# Substitutions in a minibinder against a Pedobacter PAS fold-4 protein

The target was a PAS fold-4 domain-containing protein from an unclassified Pedobacter.

Target sequence: MYQKSFLPYYQLFDHSPVSAAILDVDRFKLEMVNEKMLELWGRSASIINLPLLDVLPELANQEYPEILKQVAKTGELWKEEGARVKLNRGGQMENVYVDYSYTPIFNKDHKASAILVMATDVTALEINRLMVAQSERNLRTLVLSAPVPMCIYKGAGFQIEVVNNLMLELGQDWQRKYLPVLQHVYHNGVPYSFIENGFQYAYTPLFDGNSGITGVCLIASRVLN

Starting binder sequence: GLSEEEREEVEEIYEEFVRDYEEAAREYGPSVLLLYPYLRQLLRRLAKRFPAYYRRVFFEALQ

Predicted starting complex, target first:
Amino acid sequence: MYQKSFLPYYQLFDHSPVSAAILDVDRFKLEMVNEKMLELWGRSASIINLPLLDVLPELANQEYPEILKQVAKTGELWKEEGARVKLNRGGQMENVYVDYSYTPIFNKDHKASAILVMATDVTALEINRLMVAQSERNLRTLVLSAPVPMCIYKGAGFQIEVVNNLMLELGQDWQRKYLPVLQHVYHNGVPYSFIENGFQYAYTPLFDGNSGITGVCLIASRVLN
Amino acid sequence: GLSEEEREEVEEIYEEFVRDYEEAAREYGPSVLLLYPYLRQLLRRLAKRFPAYYRRVFFEALQ
Repeated sequence: MYQKSFLPYYQLFDHSPVSAAILDVDRFKLEMVNEKMLELWGRSASIINLPLLDVLPELANQEYPEILKQVAKTGELWKEEGARVKLNRGGQMENVYVDYSYTPIFNKDHKASAILVMATDVTALEINRLMVAQSERNLRTLVLSAPVPMCIYKGAGFQIEVVNNLMLELGQDWQRKYLPVLQHVYHNGVPYSFIENGFQYAYTPLFDGNSGITGVCLIASRVLN
Repeated sequence: GLSEEEREEVEEIYEEFVRDYEEAAREYGPSVLLLYPYLRQLLRRLAKRFPAYYRRVFFEALQ
């Protein structure tokens, strides 16, 4: 029966919420692999004591083996956030985004003898960031192609985020002349429209869900009788 | 099974690990970057000295 005082320390490794593994530097043999790393890689404990590339051959053509060789050679820590790694999980090649580190473990001769690998799956966060970026591109495309004068202001400083050529053709009077309307709509969160010189100007507040007002959309259209 | 003498040796190996890690943690502060190398050293000692025990406790329990 092993000592009770040791078990809590081993459980800190094995049940850690952060994926962790220790590789030797010779063939990057998996000396230790915790539960979260096995889940991340979609593998069982049968991979322990086998070389990394024998059990994760999908890594062979990715940058990670070369980075591991550099860490082993130089003894310098490596970190990367949001790295895309391609993993074969359950027979399916998947893109997984990780924040990871390679930390050298030194022997008595001050040479790297092993590497501690730590990783956190940030796939959900990275997909959300990509979806936001796509939404912003879609909005820009809609404004630039709109068949009416249109402008979008961003933030309390009313920086023009996007403006189409039809709006620019109206000159610059609308930018300064109607600043009080812009301020009213932004700060009160209510739309406002008016007619002046044959154009209807419609200012509409823009919201980002429950976070509040992010900007104002201006549409101008010619009024006909 | 381990003999009584072997069991006492395993317990001393565990006690040395705990003593060495906790002494280092008092000097440098506890962290995973400090703990995991000490755990590796412990597991390597057990695998070398008591390979059947090591495999049963740590390797086969993970399958």

However plausible, the structures and binding effects described here were computed, not measured.

## 1. p.Pro37Gln

With p.Pro37Gln, the binder was predicted to bind the target more avidly. In binder helix 2, proline and glutamine both rested against target Ile105, so the contacts did not explain the gain. Proline lacks the backbone NH needed for helical hydrogen bonding, and glutamine may have steadied the helix. This mutant became the running best.

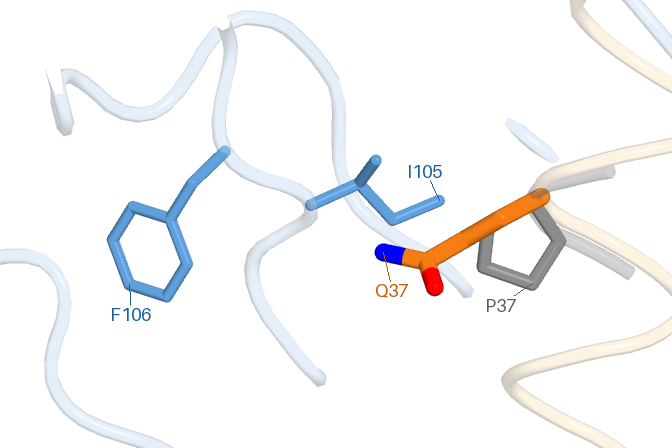
The p.Pro37Gln site, with the old side chain in gray, the new one in orange and target Ile105 and Phe106 in blue. Each close-up shows one of several predicted models, with close polar atoms joined by dashes; some don't hold up in repeat predictions, and the text doesn't count them.

## 2. p.Arg40Lys

Predicted binding after p.Arg40Lys was greatly reduced. From binder helix 2, Arg40 had lain against target Ile22, Met32 and Ala114 and formed a salt bridge with Glu31. The mutant could not be placed reliably on the target. Since lysine kept the positive charge, arginine's longer reach or flat guanidinium group probably mattered. Arginine was retained.

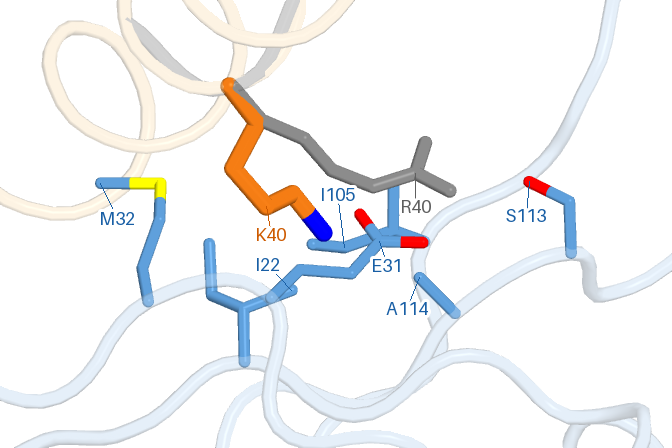
The p.Arg40Lys mutant laid onto the earlier pose, beside target Ile22, Glu31, Met32 and Ala114.

## 3. p.Gln63Asp

With p.Gln63Asp in place, the modelled binder bound the target worse. Gln63, the binder's last residue, had only grazed target Ala45, and aspartate made no lasting contact. So small a contact hardly explained the loss, although a negative charge near the C-terminal end of a helix may have been unfavorable. Glutamine stayed.

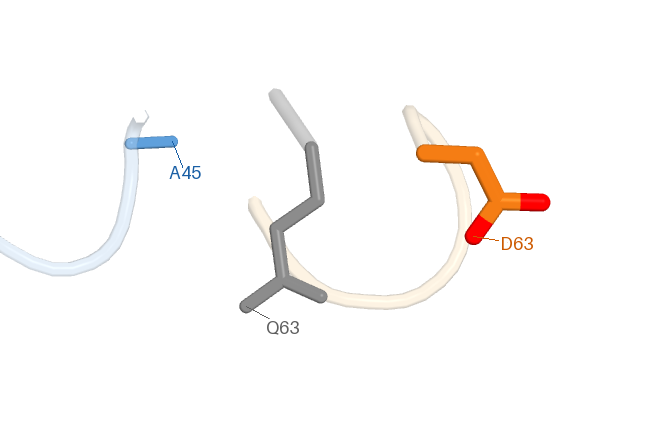
The p.Gln63Asp substitution, shown with target Ala45.

## 4. p.Arg40Met

Introduced into the running best, p.Arg40Met sharply loosened predicted binding. No dependable arrangement of the complex emerged. Methionine offered a long nonpolar chain but could not replace arginine's salt bridge to target Glu31. Together with the lysine result, this suggested that neither charge nor nonpolar bulk sufficed alone. The substitution was dropped.

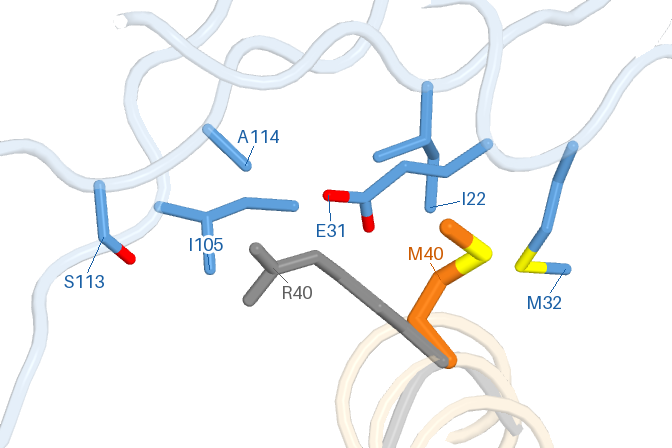
The p.Arg40Met mutant superimposed on the earlier pose, with target Ile22, Glu31 and Met32.

## 5. p.Phe17Ser

The p.Phe17Ser substitution greatly weakened computed binding. Phe17, in binder helix 1, had met the rings of Phe6 and Tyr9 on a target helix, whereas serine held no stable contact.

Other binder residues changed partners too: Val18 moved from target Ser5 to Tyr9, Glu22 lost its packing against target Tyr9, and Leu39 lost target Phe6 while Val57 gained it. The phenyl ring apparently organized a wider patch than a small polar group could support, and it was kept.

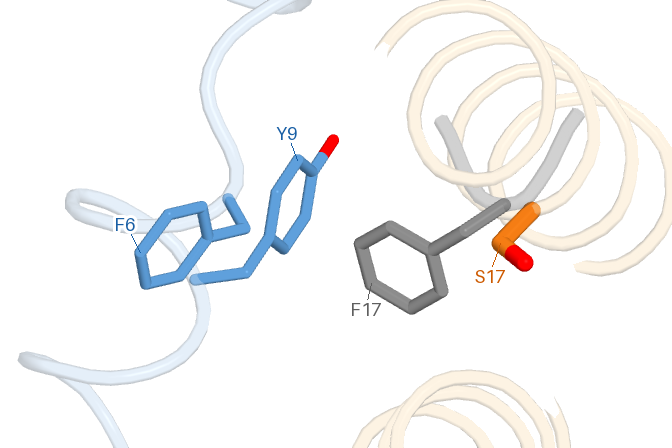
The p.Phe17Ser substitution, shown with target Phe6 and Tyr9.

## 6. p.Leu39Val

With p.Leu39Val, the binder was expected to hold the target less avidly. Leu39, in binder helix 2, had nestled among target Phe6, Tyr9 and Tyr10; valine touched Met32 instead. Binder Glu22 also lost its packing against target Tyr9, as did binder Arg40 against target Ala114. Valine, shorter and branched nearer the backbone, probably could not reach the aromatic cluster. Leucine remained.

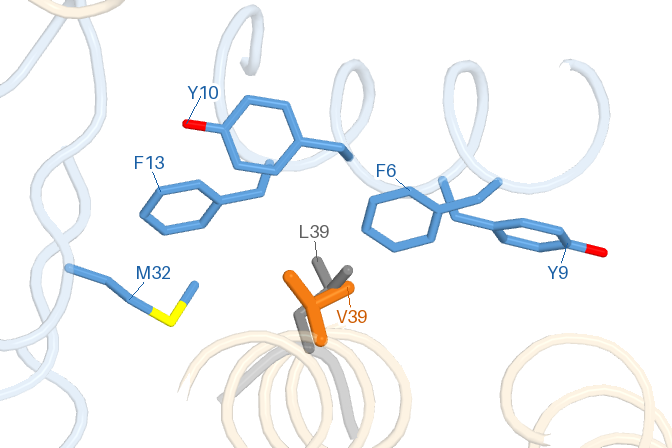
The p.Leu39Val site among target Phe6, Tyr9, Tyr10, Phe13 and Met32.

## 7. p.Tyr36Phe

Modelled binding after p.Tyr36Phe fell steeply. At this position in binder helix 2, both rings lay against target Phe13 and Leu116, leaving the loss unexplained by the contacts. The only chemical difference was tyrosine's hydroxyl, which therefore seemed important, although no hydrogen-bond partner was identified. Tyrosine was retained.

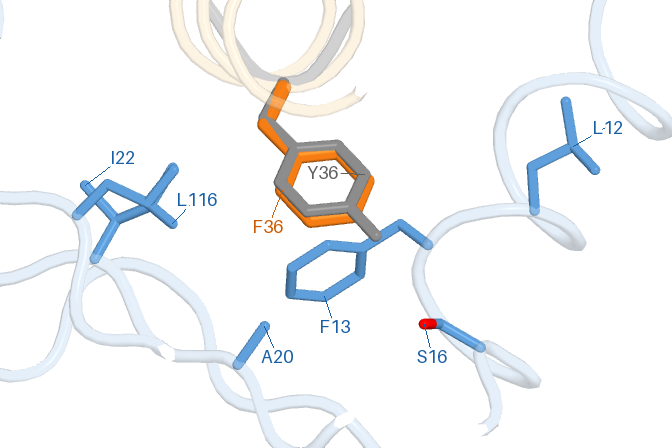
The p.Tyr36Phe site, with target Leu12, Phe13, Ser16 and Leu116.

## 8. p.Phe17Ile

With p.Phe17Ile in place, the binder was predicted to bind worse. Isoleucine did not maintain the ring's contacts with target Phe6 and Tyr9. Again, binder Val18 traded target Ser5 for Tyr9, and binder Leu39 lost target Phe6. The penalty was milder than with serine, suggesting that nonpolar bulk partly compensated for the missing ring. The running best kept phenylalanine.

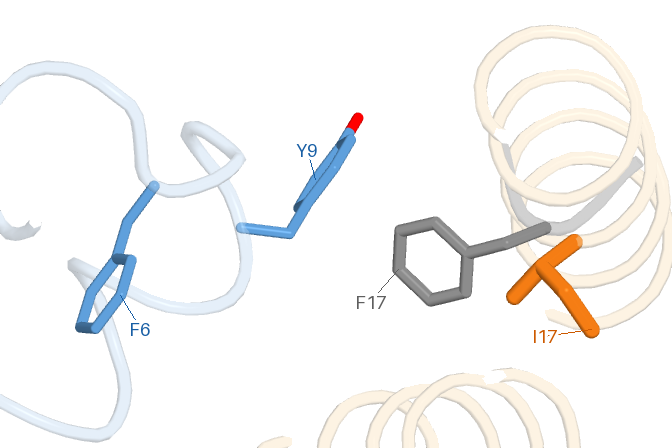
The p.Phe17Ile substitution beside target Phe6 and Tyr9.

## 9. p.Leu39Phe

Built into the running best, p.Leu39Phe severely loosened computed binding. The mutant's position on the target was uncertain. A rigid ring may have crowded the space that leucine occupied beside target Phe6, Tyr9 and Tyr10. Because the smaller valine had also fared worse, the site appeared to select for size and shape. The mutant was set aside.

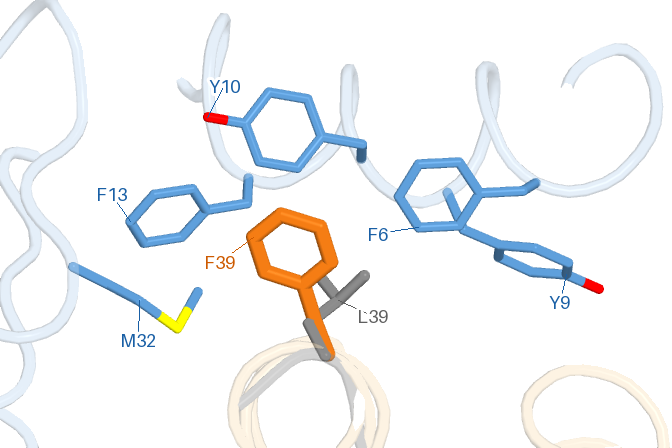
The p.Leu39Phe mutant laid onto the earlier pose, among target Phe6, Tyr9, Tyr10, Phe13 and Met32.

## 10. p.Leu35Ala

The p.Leu35Ala substitution made predicted binding far weaker. Leu35, in binder helix 2, had covered target Tyr9 and Leu12, and the alanine mutant yielded no trustworthy complex. A methyl group was presumably too small to bury this hydrophobic surface. Leucine stayed.

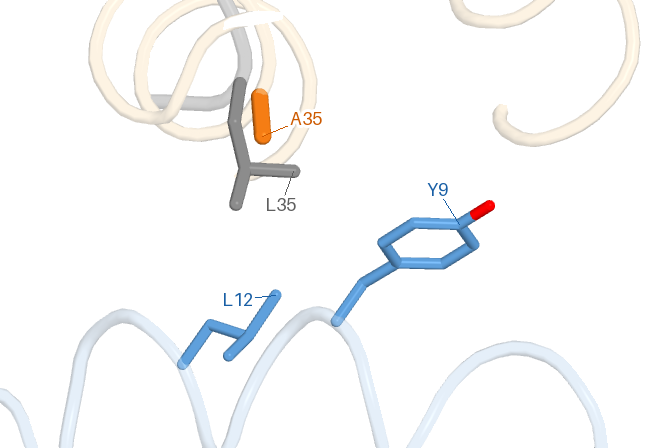
The p.Leu35Ala mutant overlaid on the earlier pose, with target Tyr9 and Leu12.

## 11. p.Phe59Ile

With p.Phe59Ile, the modelled binder held the target more avidly. Both side chains reached target Ile48 from binder helix 3, so the contacts offered no clear reason. The smaller aliphatic group may simply have fitted better against that loop residue. The substitution joined p.Pro37Gln in the running best.

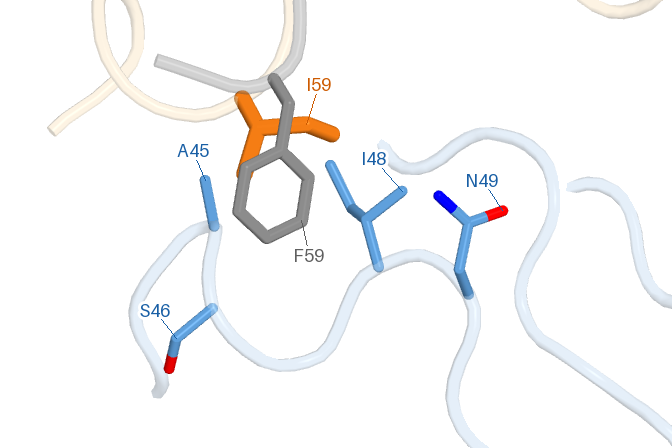
The p.Phe59Ile site, with target Ala45, Ser46, Ile48 and Asn49.

## 12. p.Pro30Gly

Computed binding after p.Pro30Gly was much reduced. Binder Pro30, in the loop before helix 2, had made no persistent contact with the target, yet the mutant could not be positioned with confidence. The effect was probably indirect: proline restricts the backbone, and flexible glycine may have unsettled the placement of helix 2. Proline was kept.

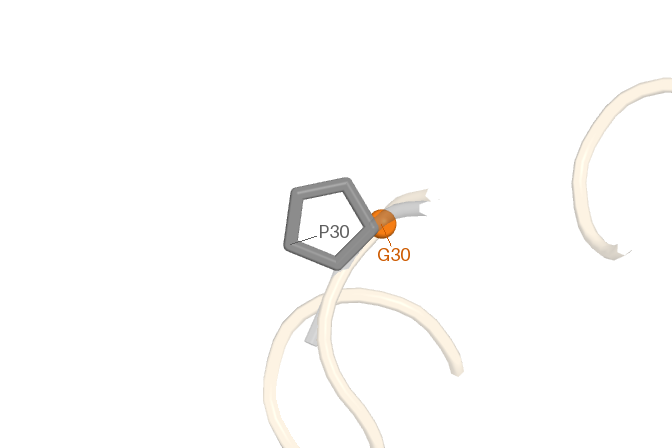
The p.Pro30Gly mutant laid onto the earlier pose, with no target residue near enough to draw.

## 13. p.Leu62Arg

With p.Leu62Arg in place, the binder was expected to bind better. Leu62, in binder helix 3, had only brushed target Tyr10, Asp14, Ala45 and Ile48. Arginine formed a salt bridge with target Asp14, hydrogen-bonded to the backbone of target Val33 and rested against Ala45. Its length and charged tip apparently suited polar groups that leucine could not engage. This substitution was carried forward.

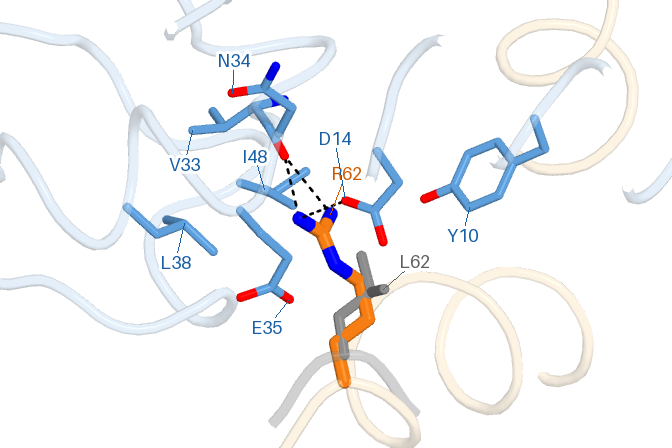
The p.Leu62Arg site, with target Tyr10, Asp14, Val33 and Ile48.

## 14. p.Leu33Tyr

Added to the running best, p.Leu33Tyr roughly preserved predicted binding. Leu33, in binder helix 2, had touched target Thr103. Tyrosine kept that contact, extended to target Pro104 and Ile105, and hydrogen-bonded to the Pro104 backbone. Meanwhile, binder Glu11 lost its packing against target Gln3. That loss, or the cost of removing water from the hydroxyl, may have offset the new contacts. Leucine was retained.

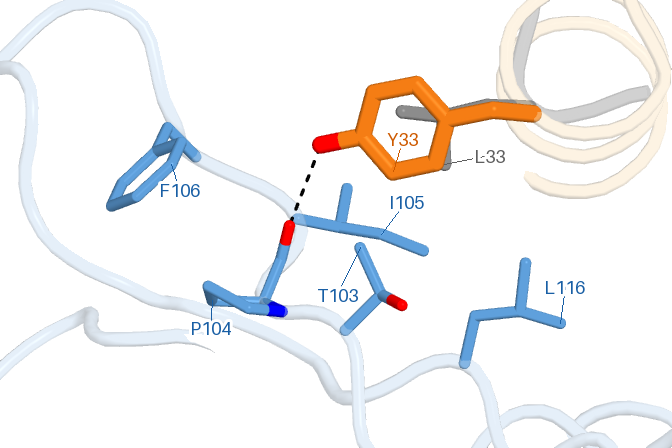
The p.Leu33Tyr substitution beside target Thr103, Pro104 and Ile105.

## 15. p.Tyr14Gln

The p.Tyr14Gln substitution left modelled binding about as it was. Tyr14, in binder helix 1, had lain against target Gln3 and Phe6, while glutamine kept only Phe6. Binder Val18 shifted from target Ser5 to Lys4, and packing was lost between binder Glu11 and target Gln3 and between binder Leu39 and target Phe13. A ring seemed less necessary here than at binder position 17, but the substitution was not adopted.

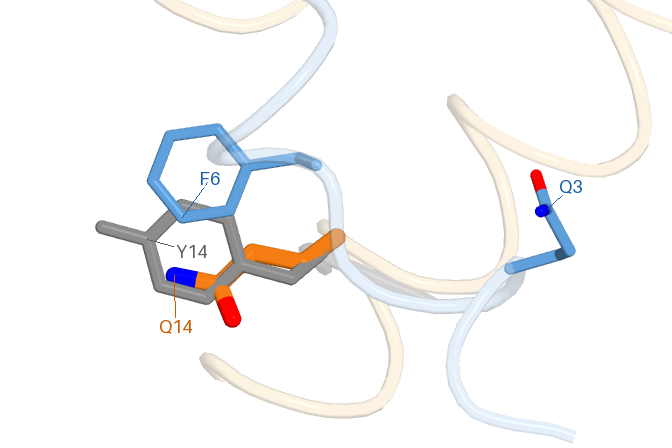
The p.Tyr14Gln substitution, shown with target Gln3 and Phe6.

## 16. p.Arg40Glu

With p.Arg40Glu, the binder was predicted to bind far less avidly. No reliable bound structure was obtained. Glutamate put a negative charge where arginine had paired with target Glu31, making repulsion likely. Lysine and methionine had also been very costly, however, so losing arginine's combined packing and salt bridge may have been enough. Arginine stayed.

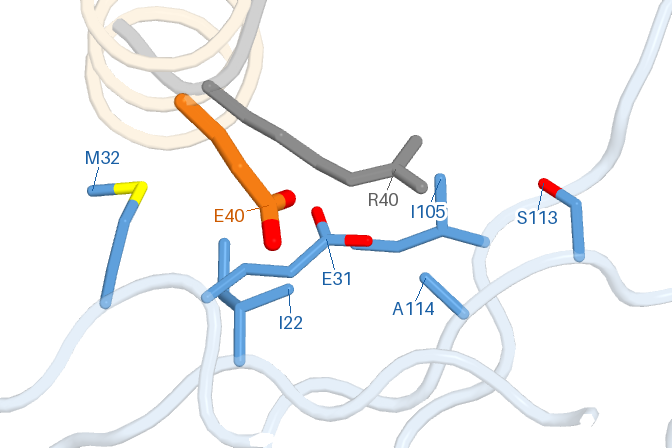
The p.Arg40Glu mutant superimposed on the earlier pose, beside target Ile22, Glu31, Met32 and Ala114.

## 17. p.Arg19Leu

Predicted binding after p.Arg19Leu was essentially unchanged. Neither side chain at this position in binder helix 1 engaged the target consistently, which probably explained the tolerance. Binder Leu33 gained a contact with target Ile105 without evident benefit. The running best stood.

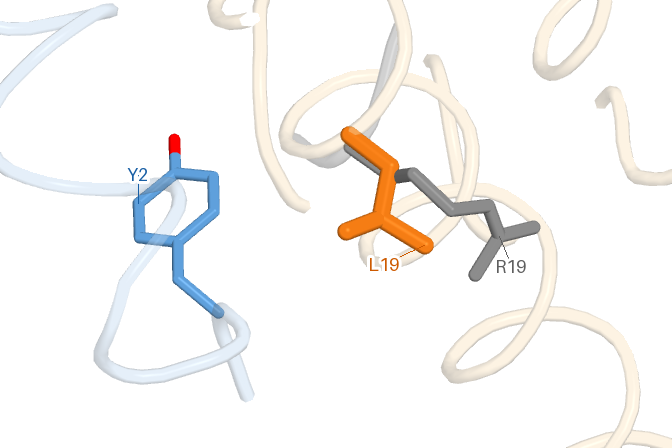
The p.Arg19Leu substitution, shown with target Tyr2.

## The best design and what the predictions favored

The best design of the series combined p.Pro37Gln + p.Phe59Ile + p.Leu62Arg. It was predicted to bind far better than the starting binder, and its interface was modelled with confidence.

Final binder sequence: GLSEEEREEVEEIYEEFVRDYEEAAREYGPSVLLLYQYLRQLLRRLAKRFPAYYRRVFIEARQ

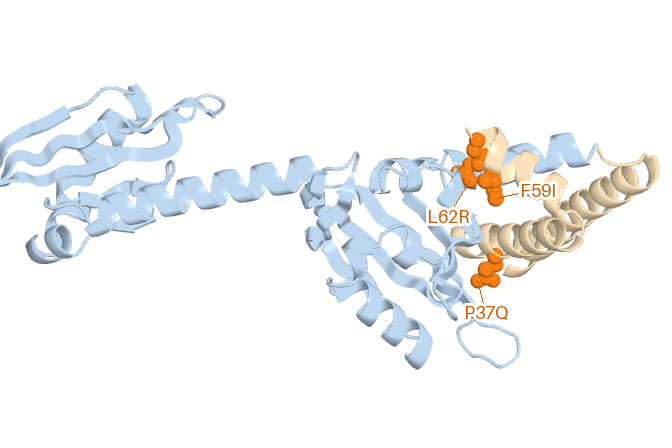
The whole final complex, with the target in pale blue, the binder in pale orange and the side chains that differ from the start as orange spheres.

The predictions favored closely fitted hydrophobic side chains along the target helix bearing Phe6, Tyr9, Tyr10, Leu12 and Phe13. On the binder, this meant an aromatic ring at 17, leucines at 35 and 39, and tyrosine, hydroxyl included, at 36. Binder Tyr21, Leu42 and Phe58 also lined this surface but were never varied.

Around that core, the predictions favored arginine at binder positions 40 and 62, where packing was combined with salt bridges to target Glu31 and Asp14, respectively. They also preferred binder Ile59 to phenylalanine against target Ile48, and binder Gln37 to proline against target Ile105.

The changes to avoid in the binder, according to the predictions, were replacing Arg40 even with lysine, shrinking Phe17 or Leu35, making Leu39 smaller or larger, removing the Tyr36 hydroxyl, exchanging loop Pro30 for glycine and ending the chain with aspartate. Binder positions 14, 19 and 33 tolerated the substitutions tried, and extra contacts alone did not ensure stronger predicted binding.